The target was a helix-turn-helix domain-containing protein from an uncultured Caudovirales phage. Its site combined a largely hydrophobic helical surface with a neighbouring strand and loop bearing two aspartates.

Target sequence: MLIKVRGVTYPSVKAAAEALEVKTDAIYSALNRGNMDTVGMGKSQPRPVDLDGVVFPSIRSASLALGFGRTYLSKVLSRESAHGLKKVREAVEVYKEKNKCTT

Starting binder, a 124-residue nanobody: QVQLVESGGGLVQAGDSLRLACAASGITFEFRDVGWFRQAPGKEREYIARIYSSGEPDYYADSVKGRYTISRDNAKNTAYLQMNSLKPEDTANYYCAAWRLGIRRPTEKSNAYWGQGTQVTVSS

Residues were numbered sequentially along each chain, not by an antibody scheme. In the starting complex, CDR1 lay against target V76 to R89, CDR2 met D50, D52, G53 and R89, and CDR3 reached P48, D50, V55 and L77. All structures, and the binding outcomes drawn from them, were computed rather than measured. Each variant was built on and compared with the best design so far, termed the reference.

## Variant 1: F31Q and Y52R

Were the binder to take on F31Q and Y52R, the predicted result would be a large loss of binding. In the reference, binder F31 rested against target V76, L77, E80, S81 and L85, while binder Y52 lay across target D50, D52 and G53, hydrogen bonding to D50 and the G53 backbone. The variant could not be placed reliably. Losing both rings probably weakened both halves of the interface, but their effects were not separable.

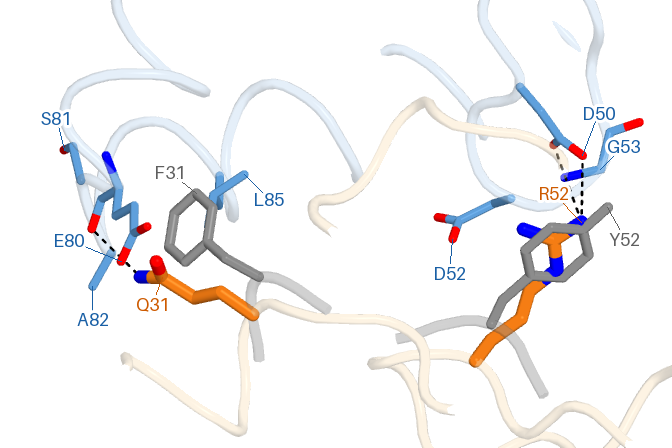
F31Q and Y52R near target D50, D52, E80 and L85, with old side chains gray, new ones orange and target residues blue. Only one of the repeated predictions is pictured each time, with dashes for its possible hydrogen bonds; a bond that most other predictions lack is treated as absent in the text.

## Variant 2: G102N and R104N

With G102N and R104N in place in CDR3, predicted binding fell sharply. Binder G102 had formed a backbone-to-backbone hydrogen bond with target D50, and binder R104 had stretched over target P48, D50 and V55. No dependable pose emerged. Asparagine may have crowded the first position or been too short for the second.

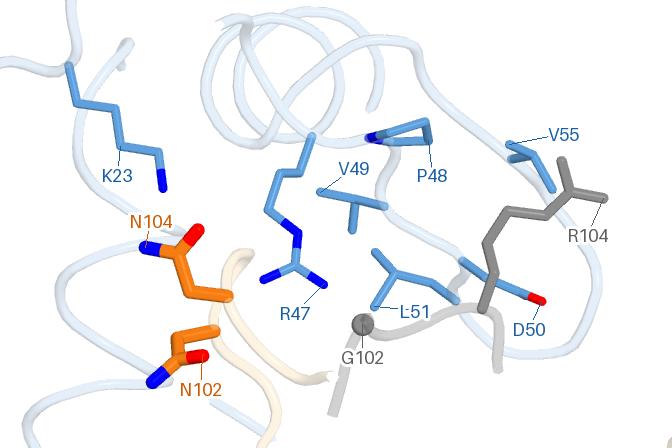
G102N and R104N, overlaid on the reference pose beside target P48, D50 and V55.

## Variant 3: F31G

The prediction suggested that F31G left affinity for the target far lower. Glycine removed the whole side chain that had covered target V76, L77 and L85, and the binder's placement became uncertain. This single substitution implicated the ring as a hydrophobic anchor, although added flexibility in CDR1 may also have contributed.

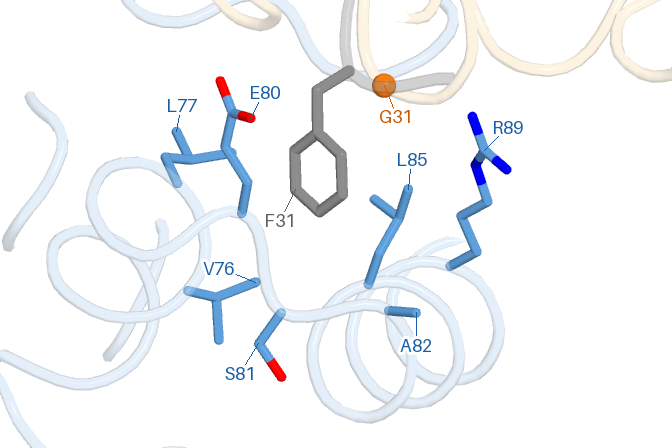
F31G, overlaid on the reference pose beside target V76, L77 and L85.

## Variant 4: F31L

Modelled affinity after F31L stood below that of the reference. Leucine kept the position hydrophobic and cost less than glycine, yet still gave no reliable complex. The target's helical patch appeared to need the size or flat face of phenylalanine as well as its nonpolar character.

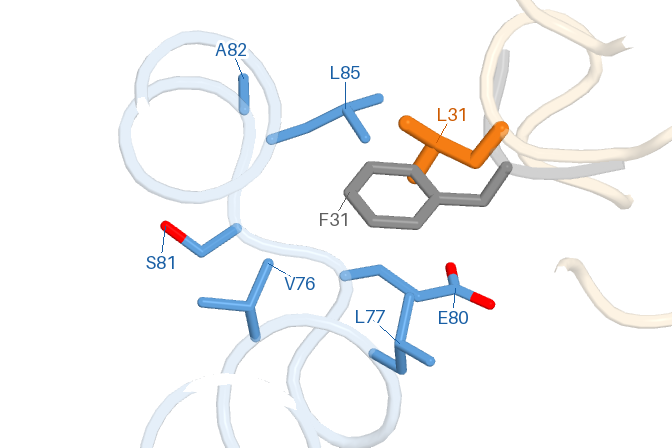
F31L, overlaid on the reference pose near target V76, L77 and L85.

## Variant 5: G102K and I103K

Were the binder to adopt G102K and I103K, a loss of binding would be expected. Binder G102 had bonded to the backbone of target D50, which binder I103 only grazed. Lysines might seem suited to an acidic neighbour, but the variant had no trustworthy pose. Any attraction apparently failed to offset the disturbance to CDR3.

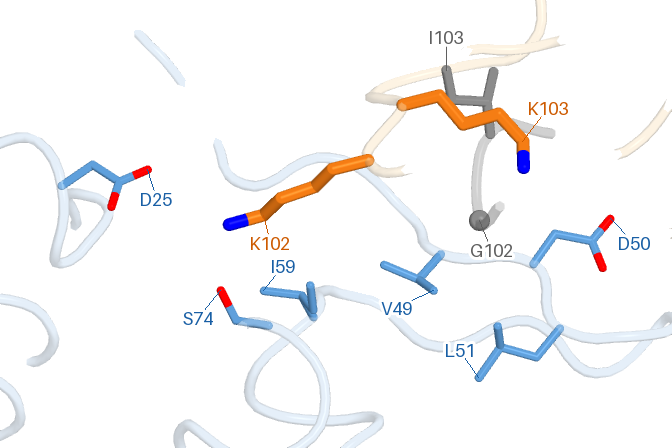
G102K and I103K, overlaid on the reference pose near target V49, D50 and L51.

## Variant 6: G102L

With G102L in place, computed binding dropped steeply. The complex was too uncertain to show whether the backbone bond to target D50 survived. Leucine can in principle make the same bond, so glycine's value probably lay in allowing a close approach or a backbone shape that other residues resist.

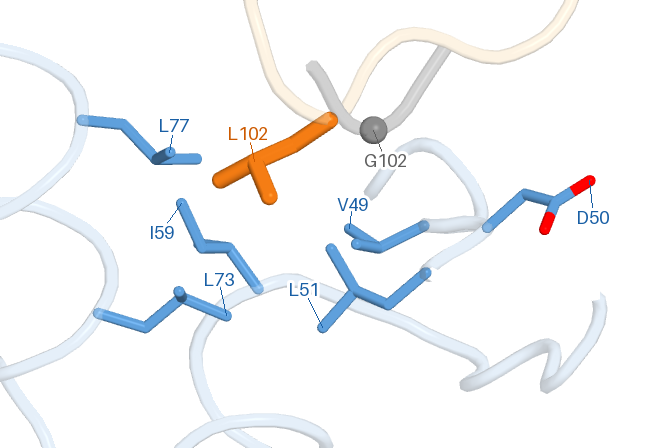
G102L, overlaid on the reference pose beside target D50, L51 and L77.

## Variant 7: G102F

It appeared that G102F left predicted affinity much lower. Target L51 and L77 offered hydrophobic surface nearby, but no credible arrangement replaced the glycine's pairing with target D50. Polar, charged, aliphatic and aromatic replacements had all accompanied losses, consistent with there being little room for a side chain.

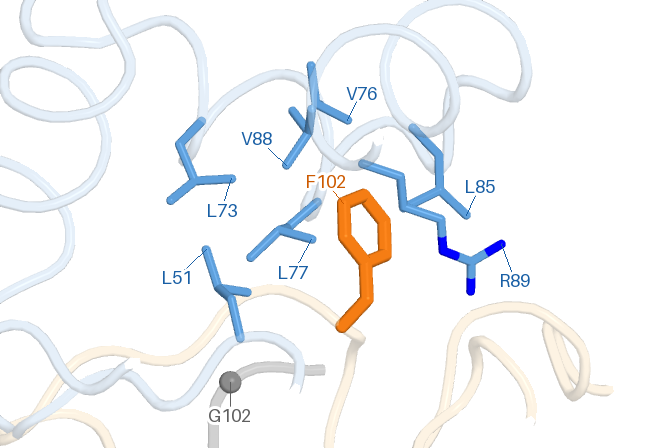
G102F, overlaid on the reference pose among target L51, L73, L77 and L85.

## Variant 8: Y52T

Predicted affinity after Y52T in CDR2 stood below that of the reference. Threonine retained a hydroxyl but was probably too short to reproduce the tyrosine's hydrogen bonds to target D50 and G53 or its coverage of target D52. The variant's own contacts could not be assigned with confidence.

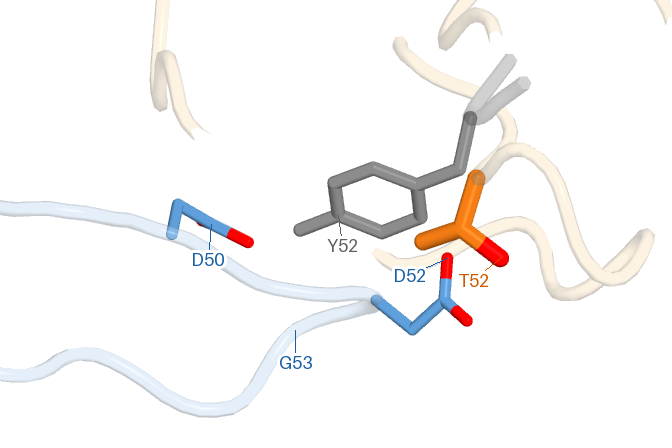
Y52T beside target D50, D52 and G53.

## Variant 9: S54Y

Were the binder to carry S54Y, the modelled result would be a severe loss of binding. The small CDR2 serine had hydrogen bonded to target D52, whereas the tyrosine variant found no convincing pose. The ring presumably carried the hydroxyl too far out and added bulk against the target loop.

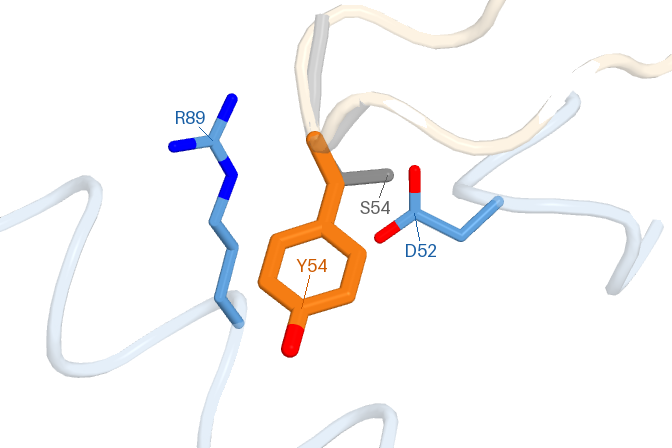
S54Y, overlaid on the reference pose near target D52 and R89.

## Variant 10: E30S

With E30S in place in CDR1, predicted binding fell. The glutamate had leaned on target L85 and used its backbone to hydrogen bond to target R89. Serine kept those backbone atoms, yet the pose became unreliable, suggesting a role for side-chain length or for negative charge near R89. The starting design remained the reference.

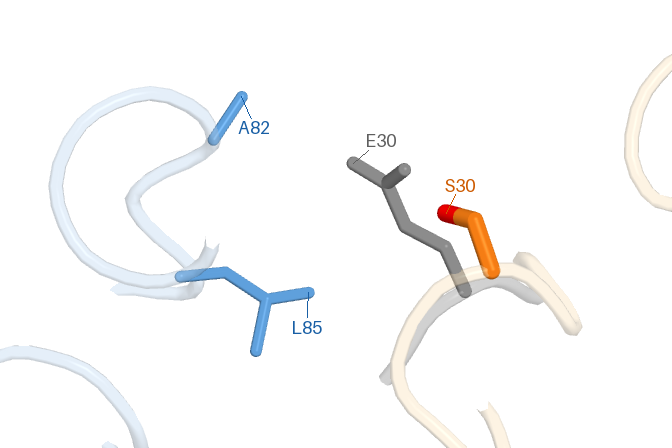
E30S, overlaid on the reference pose beside target A82 and L85.

## Variant 11: E56L and L101M

The prediction suggested that E56L and L101M together left affinity higher. Binder L101 had contacted only target L77, whereas the longer, flexible methionine reached L51, L77 and L85. Binder R100 also gained contact with L77. In CDR2, E56 had lacked a steady partner, and L56 just brushed target D52.

Fuller hydrophobic packing and removal of a negative charge near the target's aspartates were both plausible causes, but neither substitution was tested alone. Both were carried forward in the new reference.

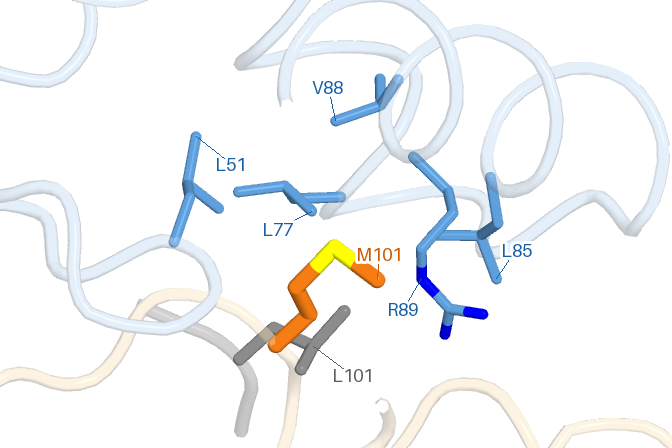
L101M among target L51, L77 and L85.

## Variant 12: R104Y

Computed affinity after R104Y stood above that of the reference. In that reference, the arginine lay over target P48, D50 and V55 and formed a salt bridge with D50. Tyrosine gave up the bridge but kept all three packing partners, and binder M101 additionally reached target V88. A ring probably suited the nonpolar proline and valine better than a flexible, charged chain did. The substitution was retained.

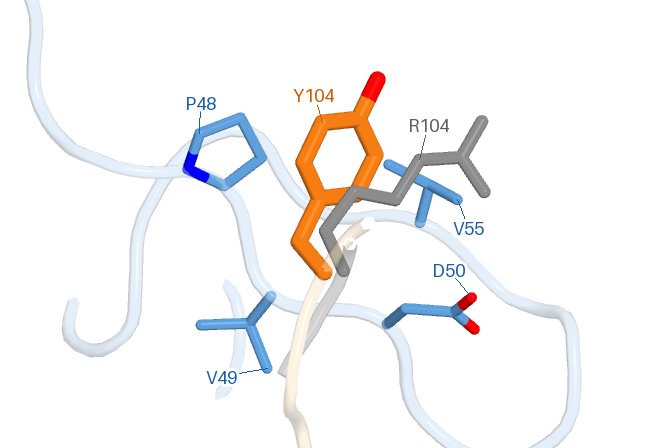
R104Y against target P48, D50 and V55.

## Variant 13: S54L

Were the binder to take on S54L, weaker binding would be expected. Leucine exchanged the serine's hydrogen bond to target D52 for packing against D52 and R89, and binder F31 lost a contact with target A82. Together with S54Y, this suggested that the charged surroundings favored a small hydrogen-bonding residue.

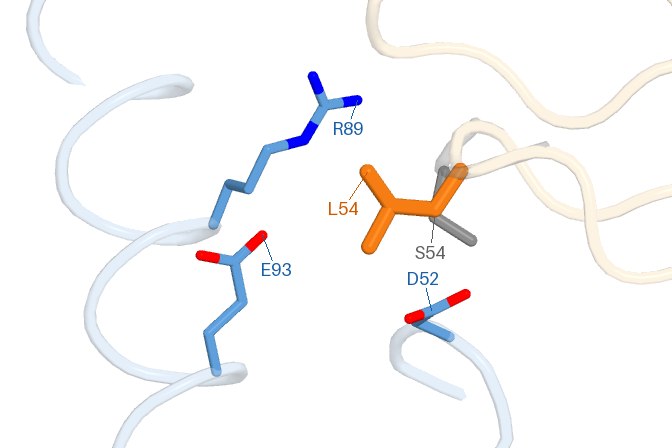
S54L near target D52, R89 and E93.

## Variant 14: R32Y

With R32Y in place in CDR1, modelled binding rose. The arginine had formed a salt bridge with target E80, which the tyrosine only skimmed. Nearby, binder T28 gained a hydrogen bond to E80. Binder E30 gained contact with target L85 but lost a salt bridge to R89, and binder F31 picked up target V76 while losing A82 and K86.

The tyrosine's own contacts did not explain the gain, which may have reflected a resettling of the loop. This variant became the reference.

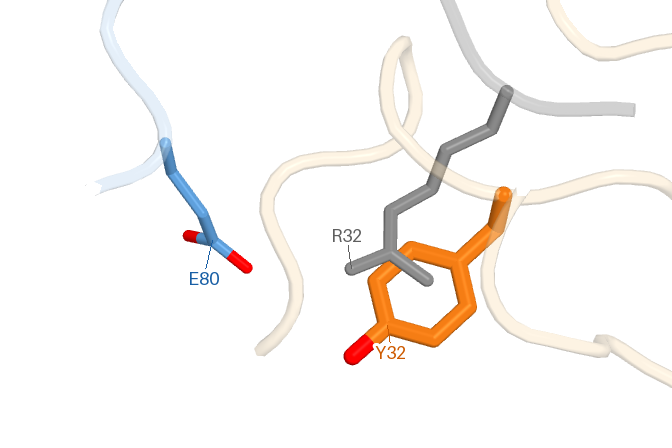
R32Y beside target E80.

## Variant 15: E30D

It seemed that E30D left predicted affinity about where it was. The shorter aspartate lost contact with target L85 but preserved the backbone hydrogen bond to target R89. Set beside E30S, which was made on an earlier reference, this hinted that charge mattered more than reach. The reference kept E30.

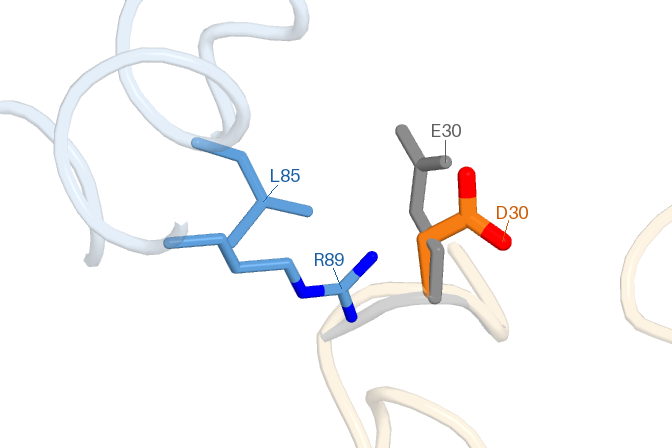
E30D near target L85 and R89, with the reference binder overlaid on the variant's pose.

## Variant 16: S53I

Expected affinity after S53I stood below that of the reference. Binder S53 had hydrogen bonded to target R89 through both backbone and side chain, whereas isoleucine merely pressed against L85 and R89. Binder E30 and S54 also lost their contacts with R89, and binder D58 came close to the like-charged target D50. The new packing apparently did not repay the disrupted polar network.

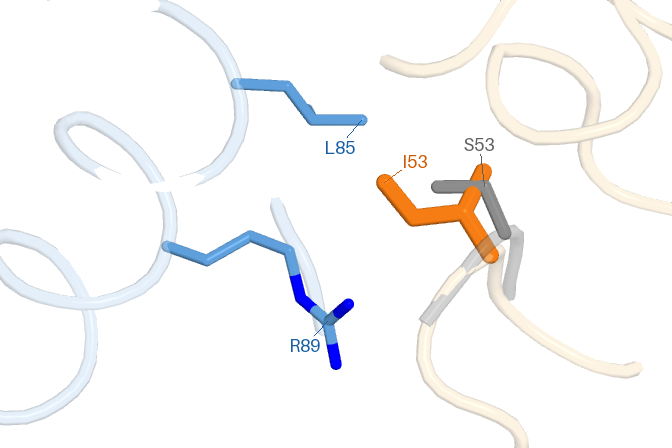
S53I against target L85 and R89.

## Variant 17: R50I

Were the binder to acquire R50I in CDR2, the computed result would be a loss of binding. Binder R50 had formed a salt bridge with target D50, while isoleucine made no lasting target contact. Binder Y104 gained packing against D50, but binder D58 again approached that aspartate. The arginine probably both attracted the target and offset repulsion between the two acids.

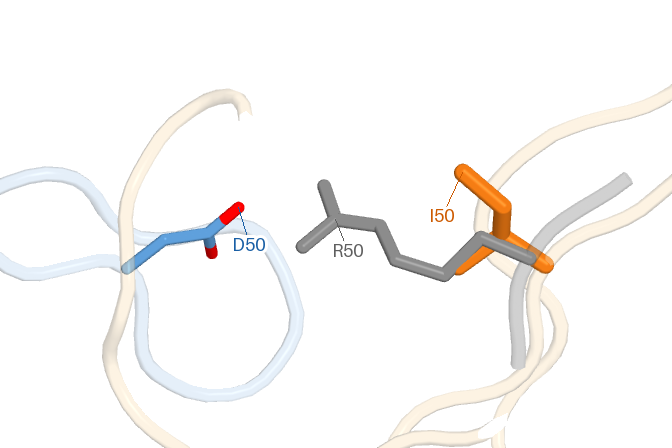
Binder substitution R50I beside target D50.

## Variant 18: F31Y and I103L

With F31Y and I103L in place, predicted binding declined. Tyrosine kept all of the phenylalanine's packing partners and added a hydrogen bond to the backbone of target S81. Binder L103, like the isoleucine, scarcely met target D50. Binder T28 and Y104 gained packing against target E80 and D50, respectively.

These contacts did not account for the decline. Partly burying a hydroxyl or altering the shape of CDR3 may have carried a cost, but neither substitution was isolated.

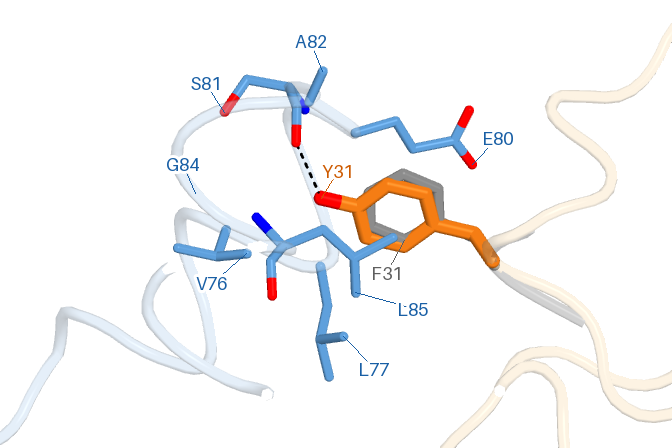
F31Y among target V76, L77, S81 and L85.

## The resulting design and the target's preferences

The best design was variant 14, carrying R32Y, E56L, L101M and R104Y. Its interface was modelled with confidence, and its predicted binding was far better than that of the starting design.

Final sequence: QVQLVESGGGLVQAGDSLRLACAASGITFEFYDVGWFRQAPGKEREYIARIYSSGLPDYYADSVKGRYTISRDNAKNTAYLQMNSLKPEDTANYYCAAWRMGIYRPTEKSNAYWGQGTQVTVSS

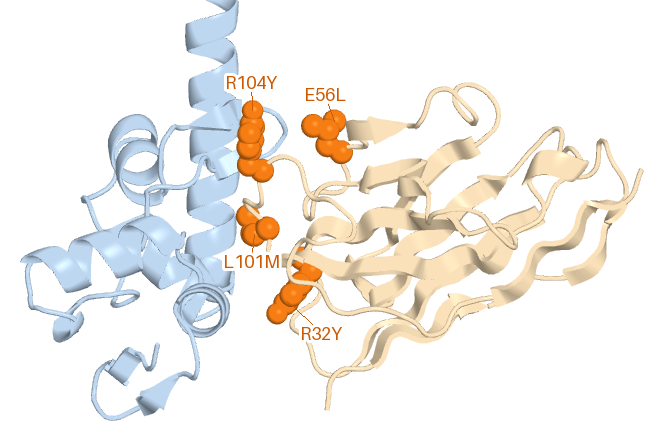
The final complex, with the target pale blue, the binder pale orange and side chains that differ from the start as orange spheres.

On the target's nonpolar surfaces, the predictions favored phenylalanine at binder position 31 against V76, L77 and L85, and tyrosine at 104 over P48 and V55. Methionine at 101, reaching target L77 and L85, was favored jointly with leucine at 56. Tyrosine was preferred to arginine at 32, despite little direct contact.

The target's charged residues were best served by specific polar partners. Target D50 took a salt bridge from binder R50, a hydrogen bond from Y52 and a backbone bond from G102. Serines at binder positions 53 and 54 bonded to target R89 and D52, and either acidic residue served at binder position 30.

The predictions argued against adding a side chain at binder position 102, shrinking the rings at 31 or 52, placing bulky residues at 53 or 54, or removing the charge at 30 or 50. Extra contacts alone did not ensure better predicted binding, particularly when packing replaced a hydrogen bond to a charged target residue.